Student: Which surface of the target does this minibinder cover? The target is a translation initiation inhibitor from Dikarya.

Target sequence: MSRQLISSEKFPTNPHNSPATKVPGLVFCAGQTATGEIKQATRKVLQNLKEVLELSGSSLEQVVKYNVYLADMKDFAAMNEVYIDFLPQPMPSRSCLQALPPGDGTVIEIECIAQV

Starting binder: GPENLTEEEKEEIFAALNAEMMAKKAQLNEAYIELLEAGEATPESIQFFYFIMEGIKALFAERAAEYGVDVPYETQYTEEELAEARQAAEEAFS

Here is the predicted structure of the unmutated complex.
């Protein structure tokens, strides 16, 4: 089965990626990013992922892995507060590392893999 | 040596290492998507895919540390498991 690239007017393709790639059984959602205050940024990113997942025929309840990238790990606790509040239980596997390049104001990026 | 690096030089090294990590992650994602499309993925292969993915991140953090650049990394793997994951990631991209 060939992959299906997922996009919409709100979540368009970029020169580098599509918002999601759907294959038999799984969808790979590209990283969503945000600038600004970390709690607001975390909520924005998770809301965007929720919408992309739903566009793909999946849901937050079907996520099996989150990969979180922070510009500064001092934001870890504040990010977690929003993350735990926003997402449904049970929590899937996650990793988080300080791995955003400086210079464009991005404070968080989250990508995920979900069942579909 | 790493003792002689300016903060600007460390930022450049971080950016280069980060870009390499992101490229390897993209290559791994693509390889796994191809297995899924071909109907060749197994439960063991998805476990191995996640293991290699964390290995790529752990390699990035290790290499950054060699230049005095700290990359904090939260994961569910133990240090022993991360050492194995780093080795597996090196072999996959050798």
């Amino acid at each position: 089965m060939s992959r299906q690239l997922i996009s919409s007017e709100k979540f368009p393709t970029n020169p580098h990626n599509s918002p999601a790639t759907k294959v038999p059984g799984l969808v790979f959602c590209a990283g969503q990013t945000a600038t600004g205050e970390i709690k607001q940024a975390t909520r924005k990113v998770l809301q965007n992922l929720k919408e992309v997942l739903e566009l793909s025929g999946s849901s937050l309840e079907q996520v099996v892995k989150y990969n979180v990238y922070l510009a500064d790990m001092k934001d870890f606790a504040a990010m977690n507060e929003v993350y735990i509040d926003f997402l449904p239980q049970p929590m899937p596997s996650r990793s988080c590392l300080q791995a955003l390049p400086p210079g464009d104001g991005t404070v968080i990026e989250i990508e995920c893999i979900a069942q579909v | 040596g790493p003792e002689n690096l300016t903060e600007e030089e460390k930022e450049e090294i971080f950016a280069a290492l980060n870009a390499e990590m992101m490229a390897k992650k993209a290559q791994l994602n693509e390889a796994y998507i191809e297995l899924l499309e071909a109907g060749e993925a197994t439960p063991e292969s998805i476990q191995f895919f996640y293991f290699i993915m964390e290995g790529i991140k752990a390699l990035f953090a290790e290499r950054a540390a060699e230049y005095g650049v700290d990359v904090p990394y939260e994961t569910q793997y133990t240090e022993e498991e991360l050492a194995e994951a780093r080795q597996a990631a090196e072999e996959a991209f050798s």

Tutor: It covers mostly β-strands, from a nonpolar patch around target V23, L26 and F28, past the charged K65, to L97 and the adjoining loop. The binder lays two helices and a short strand across them. Every structure and every effect on binding we discuss is predicted by computation, not measured.

Student: What happens with E30Q and F60L together in the binder?

Tutor: That mutant is expected to reduce affinity sharply. Binder E30, in the first helix, forms a salt bridge with target R3, while binder F60, in the second, rests against target L97. The edits remove a charge and an aromatic ring, but the mutant has no reliable placement on the target, and their effects cannot be separated.

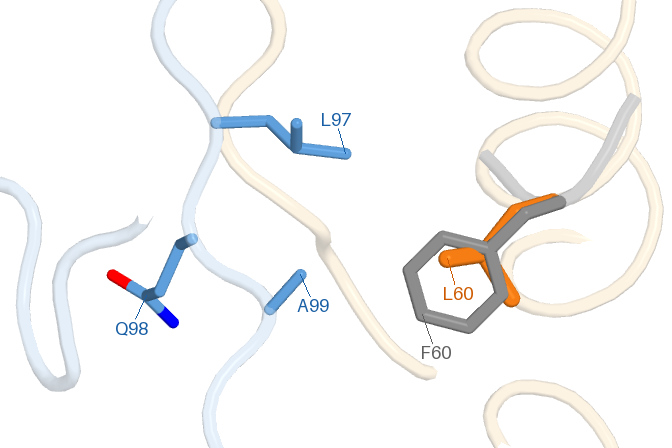
F60L overlaid on the earlier pose near target L97, Q98 and A99, with the old side chain gray, the new one orange and target residues blue. These views use one predicted model apiece and draw its polar contacts as dashes; the description keeps to bonds found in a majority of the models.

Student: And P72N?

Tutor: It is expected to reduce affinity, though with some doubt. This loop proline touches target M73 and Q98 and makes a backbone hydrogen bond with Q98. Asparagine keeps only M73, while binder V71 takes over the Q98 contacts. Proline's rigidity may help position the loop.

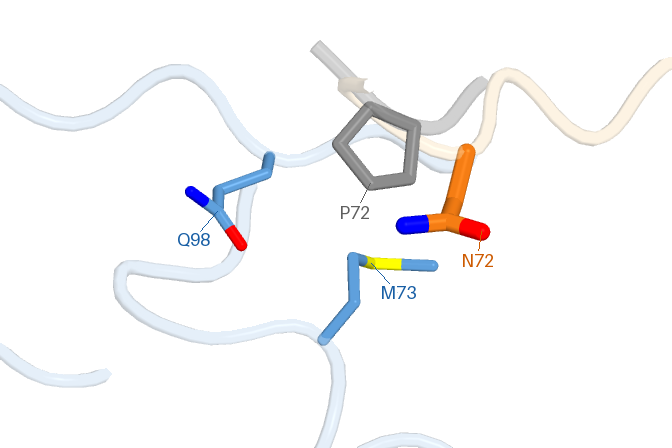
P72N beside target M73 and Q98.

Student: What about P72V combined with Y32D?

Tutor: The pair is expected to reduce affinity greatly. No dependable complex emerges. Valine removes the proline ring beside target M73 and Q98, and aspartate puts a charge where binder Y32, in the first helix, grazes target L26 and F28. Either edit could be responsible.

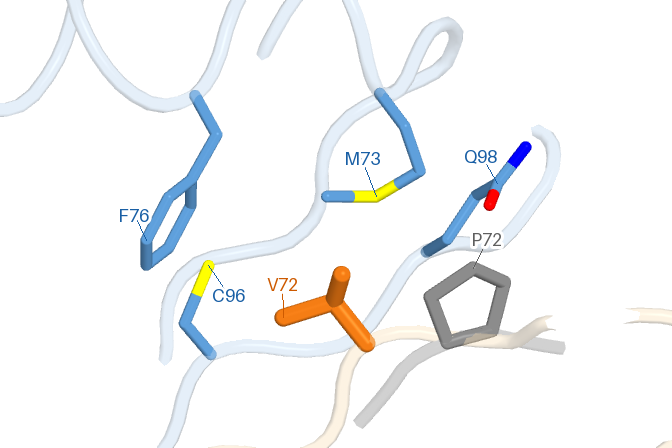
P72V with target M73, F76, C96 and Q98.

Student: How do L36I and Q76D fare?

Tutor: They are expected to enhance affinity, so this mutant replaces the start as the working design, our basis for comparison. In the binder's first helix, I36 keeps leucine's contact with target V23 but loses L26 and F28. Binder D76, in a loop, forms a hydrogen bond to target S93, which glutamine only brushes, while binder E74 loses a hydrogen bond to target C96. The new bond may outweigh the losses, but neither edit appears alone.

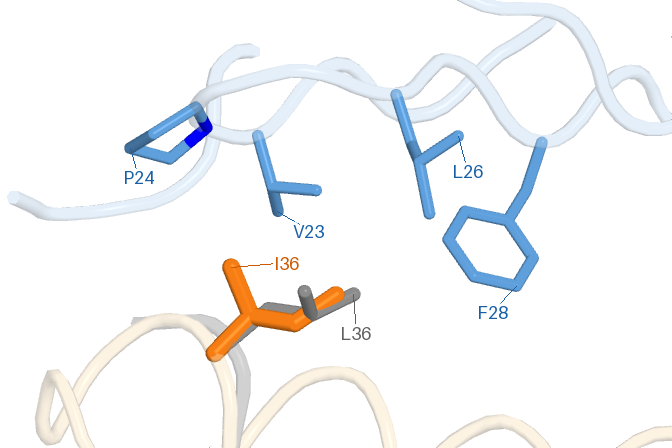
L36I among target V23, P24, L26 and F28.

Student: What does I33Q do?

Tutor: It is expected to reduce affinity severely. Binder I33 reaches from the first helix to target R3, T21 and F28. With glutamine, the binder's position becomes uncertain, plausibly because a polar amide suits this packing site poorly.

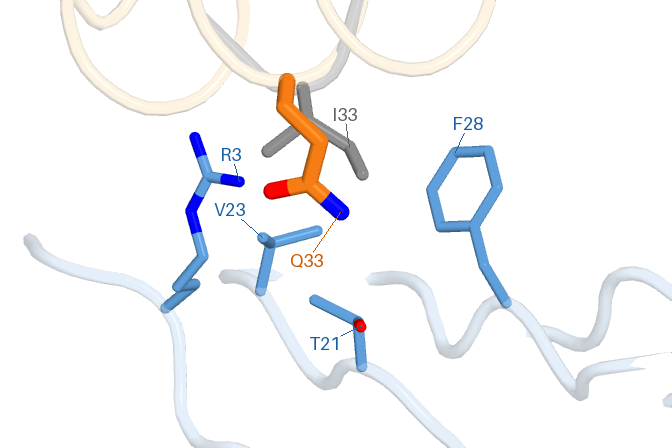
I33Q overlaid on the earlier pose, with target R3, T21, V23 and F28.

Student: And F14M?

Tutor: This edit is expected to reduce affinity. Binder F14, early in the first helix, lies against target loop residues A99 and L100. Methionine makes no lasting contact, although binder E74 regains its lost bond to target C96. A flexible chain seems a poor substitute for the broad ring.

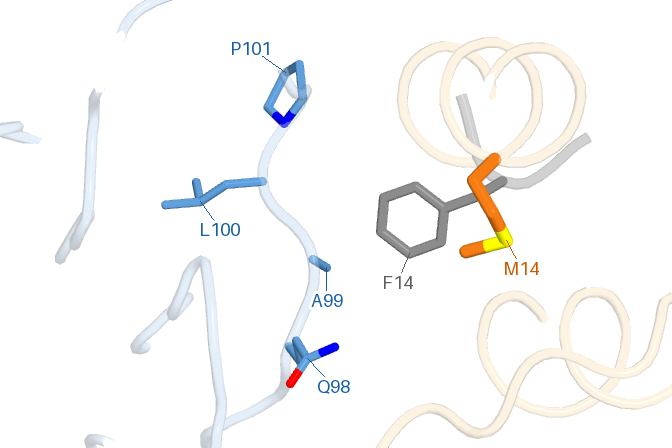
F14M beside target Q98, A99, L100 and P101.

Student: What about F14S at the same position?

Tutor: Serine is expected to reduce affinity by a wide margin. There is no trustworthy complex to inspect, but a small polar group presumably cannot cover target A99 and L100 as phenylalanine does.

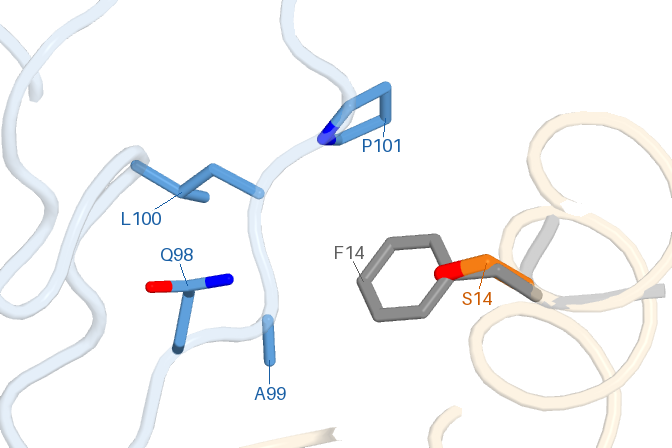
F14S overlaid on the earlier pose near target Q98, A99, L100 and P101.

Student: How does I33Y turn out?

Tutor: Tyrosine there is expected to reduce affinity. Like isoleucine, it meets target R3, T21 and F28. Elsewhere, binder I36 picks up target P24, and binder M22 loses target Y69. The bulkier ring may nudge the helix out of its preferred position, though the local contacts alone do not explain the drop.

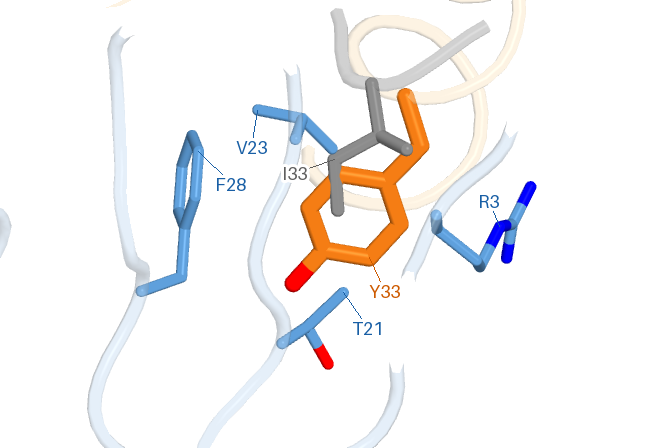
I33Y among target R3, T21, V23 and F28.

Student: Suppose the edits are E37R and E54A?

Tutor: Together they are expected to reduce affinity drastically. Binder E37, in the first helix, forms a salt bridge with target R3, and binder E54, in the second, pairs with target K65 while hydrogen bonding to S95. Reversing one charge and deleting the other probably spoils both pairings, though the mutant's contacts are unresolved.

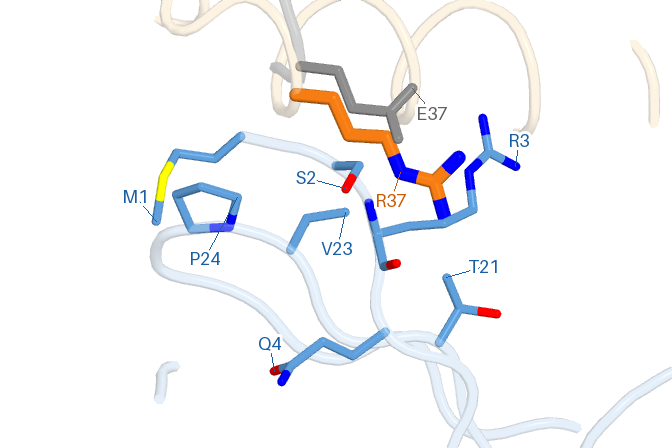
E37R overlaid on the earlier pose, with target residues including M1, S2 and R3.

Student: And E37R with N18D?

Tutor: This pair is also expected to reduce affinity greatly, and yields no convincing arrangement. Binder N18, in the first helix, hydrogen bonds to the backbone of target A99, and aspartate lacks its side-chain donor. The new arginine may repel target R3, but E37R never appears alone, so the blame stays uncertain.

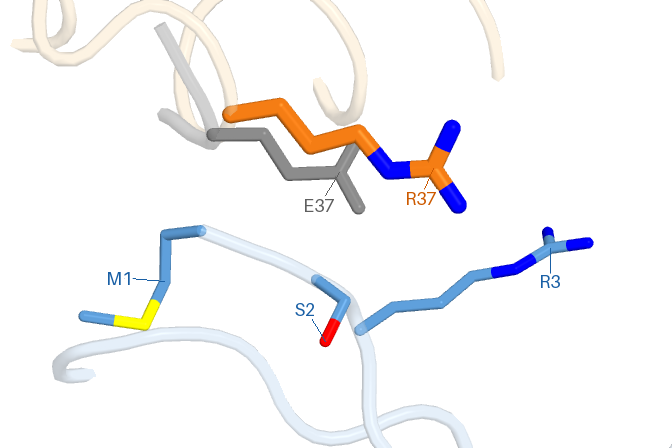
E37R beside target M1, S2 and R3.

Student: How does M21I compare with the working design?

Tutor: It is expected to reduce affinity steeply. Binder M21 extends from the first helix to target L97, whereas the isoleucine mutant cannot be placed reliably. Both residues are nonpolar, so reach or shape may matter, isoleucine being shorter and branched near the backbone.

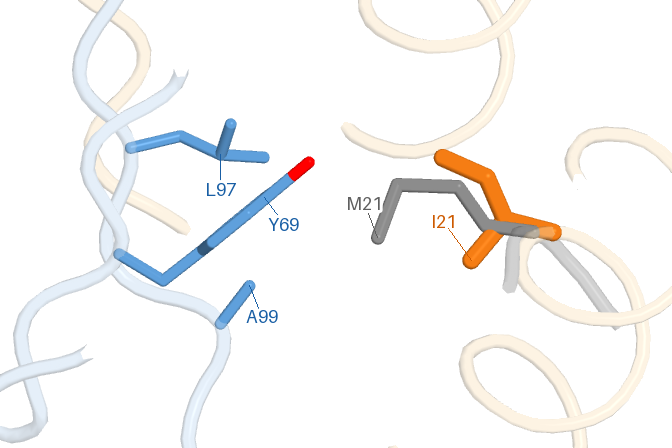
M21I overlaid on the earlier pose near target Y69, L97 and A99.

Student: And next door, M22I?

Tutor: Predicted affinity stays about the same, and the working design keeps methionine. Binder M22 touches target Y69, while isoleucine has no consistent partner. That contact apparently contributes little.

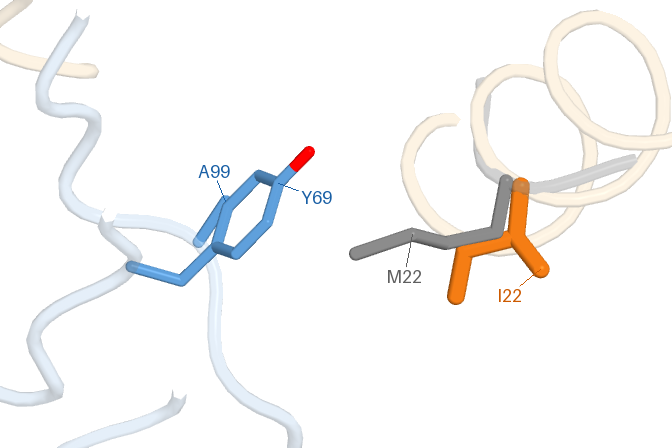
M22I with target Y69 and A99.

Student: What comes of E34D plus E37D?

Tutor: They are expected to reduce affinity substantially. In the first helix, binder D34 gains a salt bridge with target R3, which E34 hardly reaches. Binder D37 keeps the salt bridge and backbone bond to R3 and adds a hydrogen bond to target S2, but loses glutamate's packing against both. Binder I36 also gains target F28. These contacts do not readily explain so large a drop.

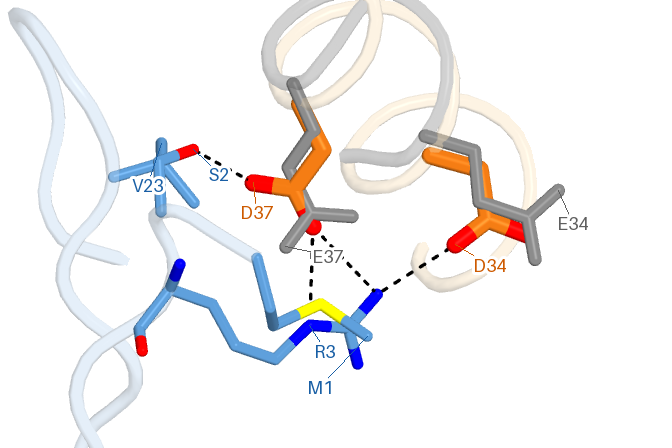
E37D and E34D near target M1, S2, R3 and V23.

Student: What is the prediction for F14I?

Tutor: Isoleucine is expected to reduce affinity markedly. The ring that covers target A99 and L100 is gone, and the binder finds no dependable seat. Since methionine and serine also fall short, being nonpolar is evidently not enough, and this site probably favors a large, flat side chain.

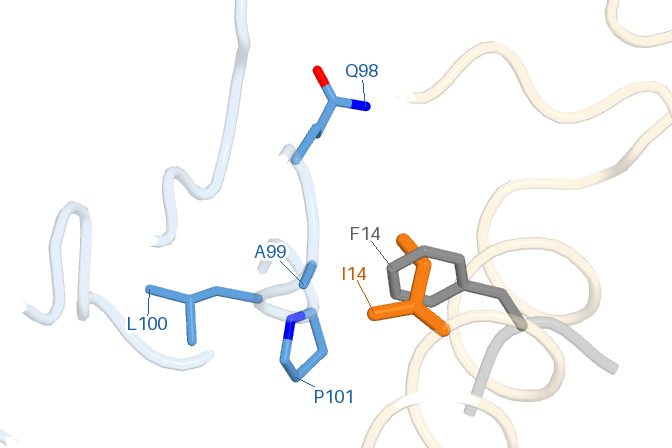
F14I near target Q98, A99, L100 and P101.

Student: What about E37Q with E74M?

Tutor: This mutant is expected to reduce affinity. Binder Q37 still touches and hydrogen bonds to target R3, but without a salt bridge. On the binder's strand, M74 keeps target F76 and the backbone pairing with C96, and adds M73, yet gives up the salt bridge to target R94. Either lost charge pair could account for the result.

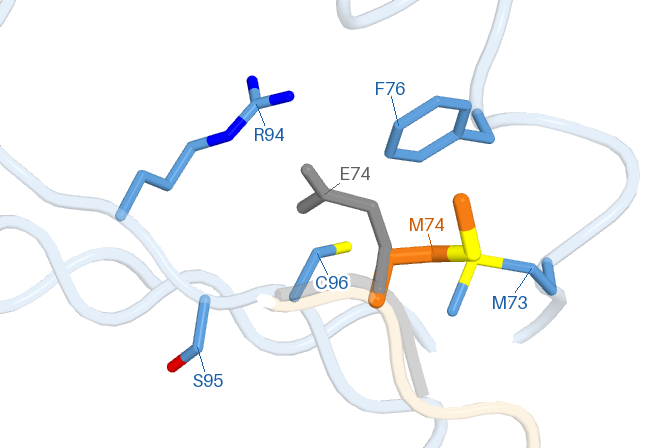
E74M among target M73, F76, R94, S95 and C96.

Student: And I33L?

Tutor: Leucine is expected to reduce affinity. It retains isoleucine's contacts with target R3, T21 and F28 and even adds V23. The contacts alone do not explain the loss, though isoleucine's particular shape may fit better.

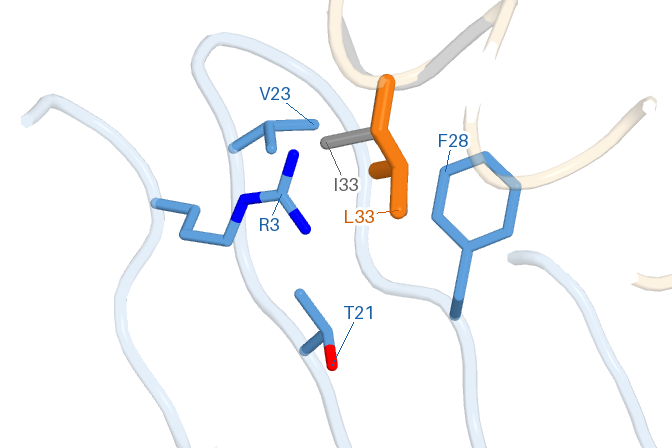
I33L beside target R3, T21, V23 and F28.

Student: How about I33E together with E37Q?

Tutor: The combination is expected to reduce affinity heavily, and its position on the target is unclear. Glutamate puts a charge where isoleucine lies against target T21 and F28, while glutamine removes a charge that pairs with target R3. Both could hurt, and their shares are unknown.

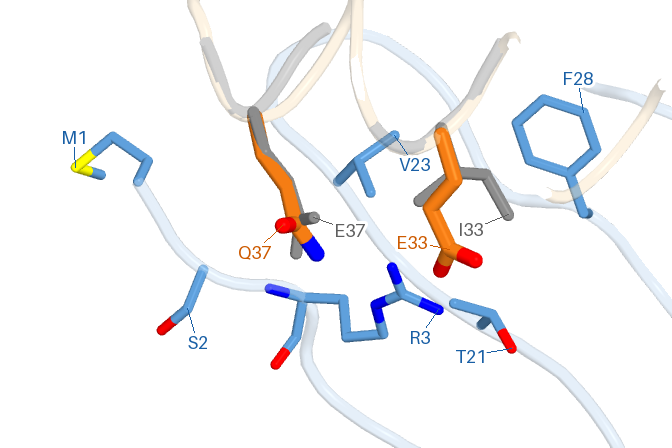
E37Q and I33E overlaid on the earlier pose, with target M1, S2, R3, T21, V23 and F28.

Student: What does I46F do?

Tutor: It is expected to enhance affinity, and it joins the working design. Binder I46, in the second helix, only skims target L26, whereas phenylalanine settles against it. Binder Y50 also gains a contact with target K65. The larger side chain probably fills space at the edge of the nonpolar patch.

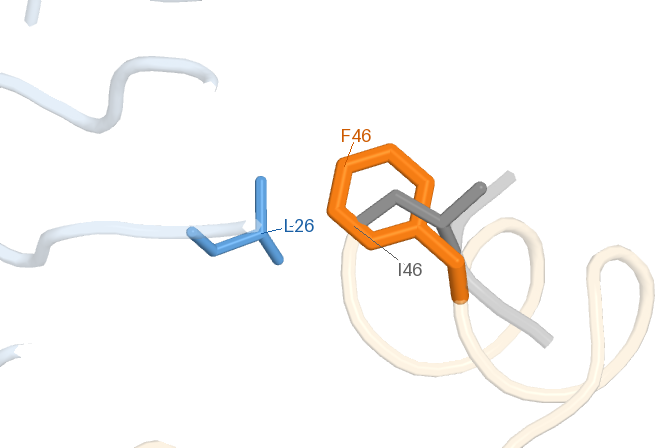
I46F beside target L26.

Student: And Y50L?

Tutor: Leucine here is expected to enhance affinity, so it too is kept. Binder Y50, in the second helix, touches target K65 and S93, and leucine retains only K65. Farther off, binder F14 and N18 gain contacts with target L100, including a hydrogen bond from N18 to its backbone, while binder Y32 loses target F28 and binder F60 loses target A99. The smaller side chain may let the binder settle more favorably.

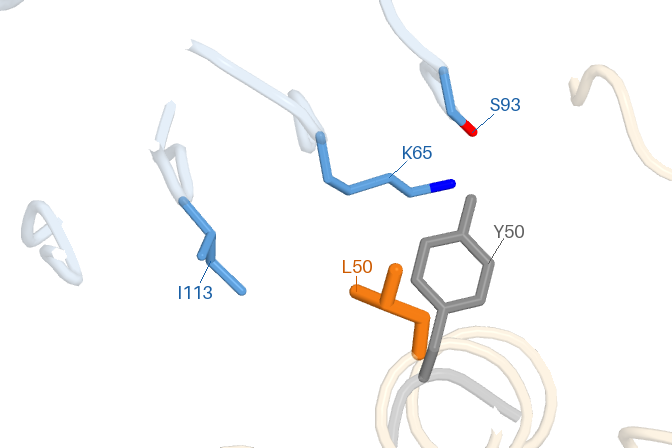
Y50L with target K65, S93 and I113.

Student: Which design comes out best overall?

Tutor: The one carrying L36I, Q76D, I46F and Y50L. Together these edits are expected to enhance affinity greatly over the start, and the interface is predicted with confidence.

Final binder: GPENLTEEEKEEIFAALNAEMMAKKAQLNEAYIELIEAGEATPESFQFFLFIMEGIKALFAERAAEYGVDVPYETDYTEEELAEARQAAEEAFS

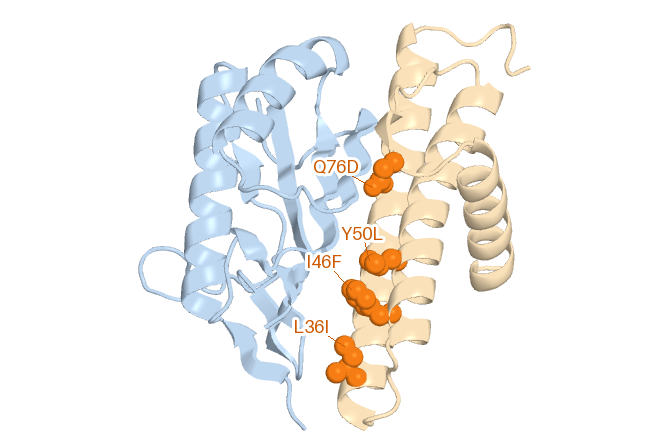
The whole final complex, with the target pale blue, the binder pale orange and side chains that differ from the start as orange spheres.

Student: So what does this target want from a binder?

Tutor: The predictions favor nonpolar side chains of particular shapes. On the binder, that means the F14 ring over target A99 and L100, a long M21 toward target L97, I33 against target T21 and F28, a large F46 on target L26, and leucine rather than tyrosine at 50 beside target K65. Binder position 22 tolerates isoleucine.

They also favor acids facing the target's positive charges: binder E30 and E37 with target R3, E54 with target K65, and E74 with target R94. That evidence comes from paired edits, as does the support for binder I36 and for D76 bonding to target S93. Binder P72 is probably worth keeping too. They disfavor polar residues at binder positions 14 and 33, and even nonpolar substitutes at 14, 21 and 33 are expected to reduce affinity.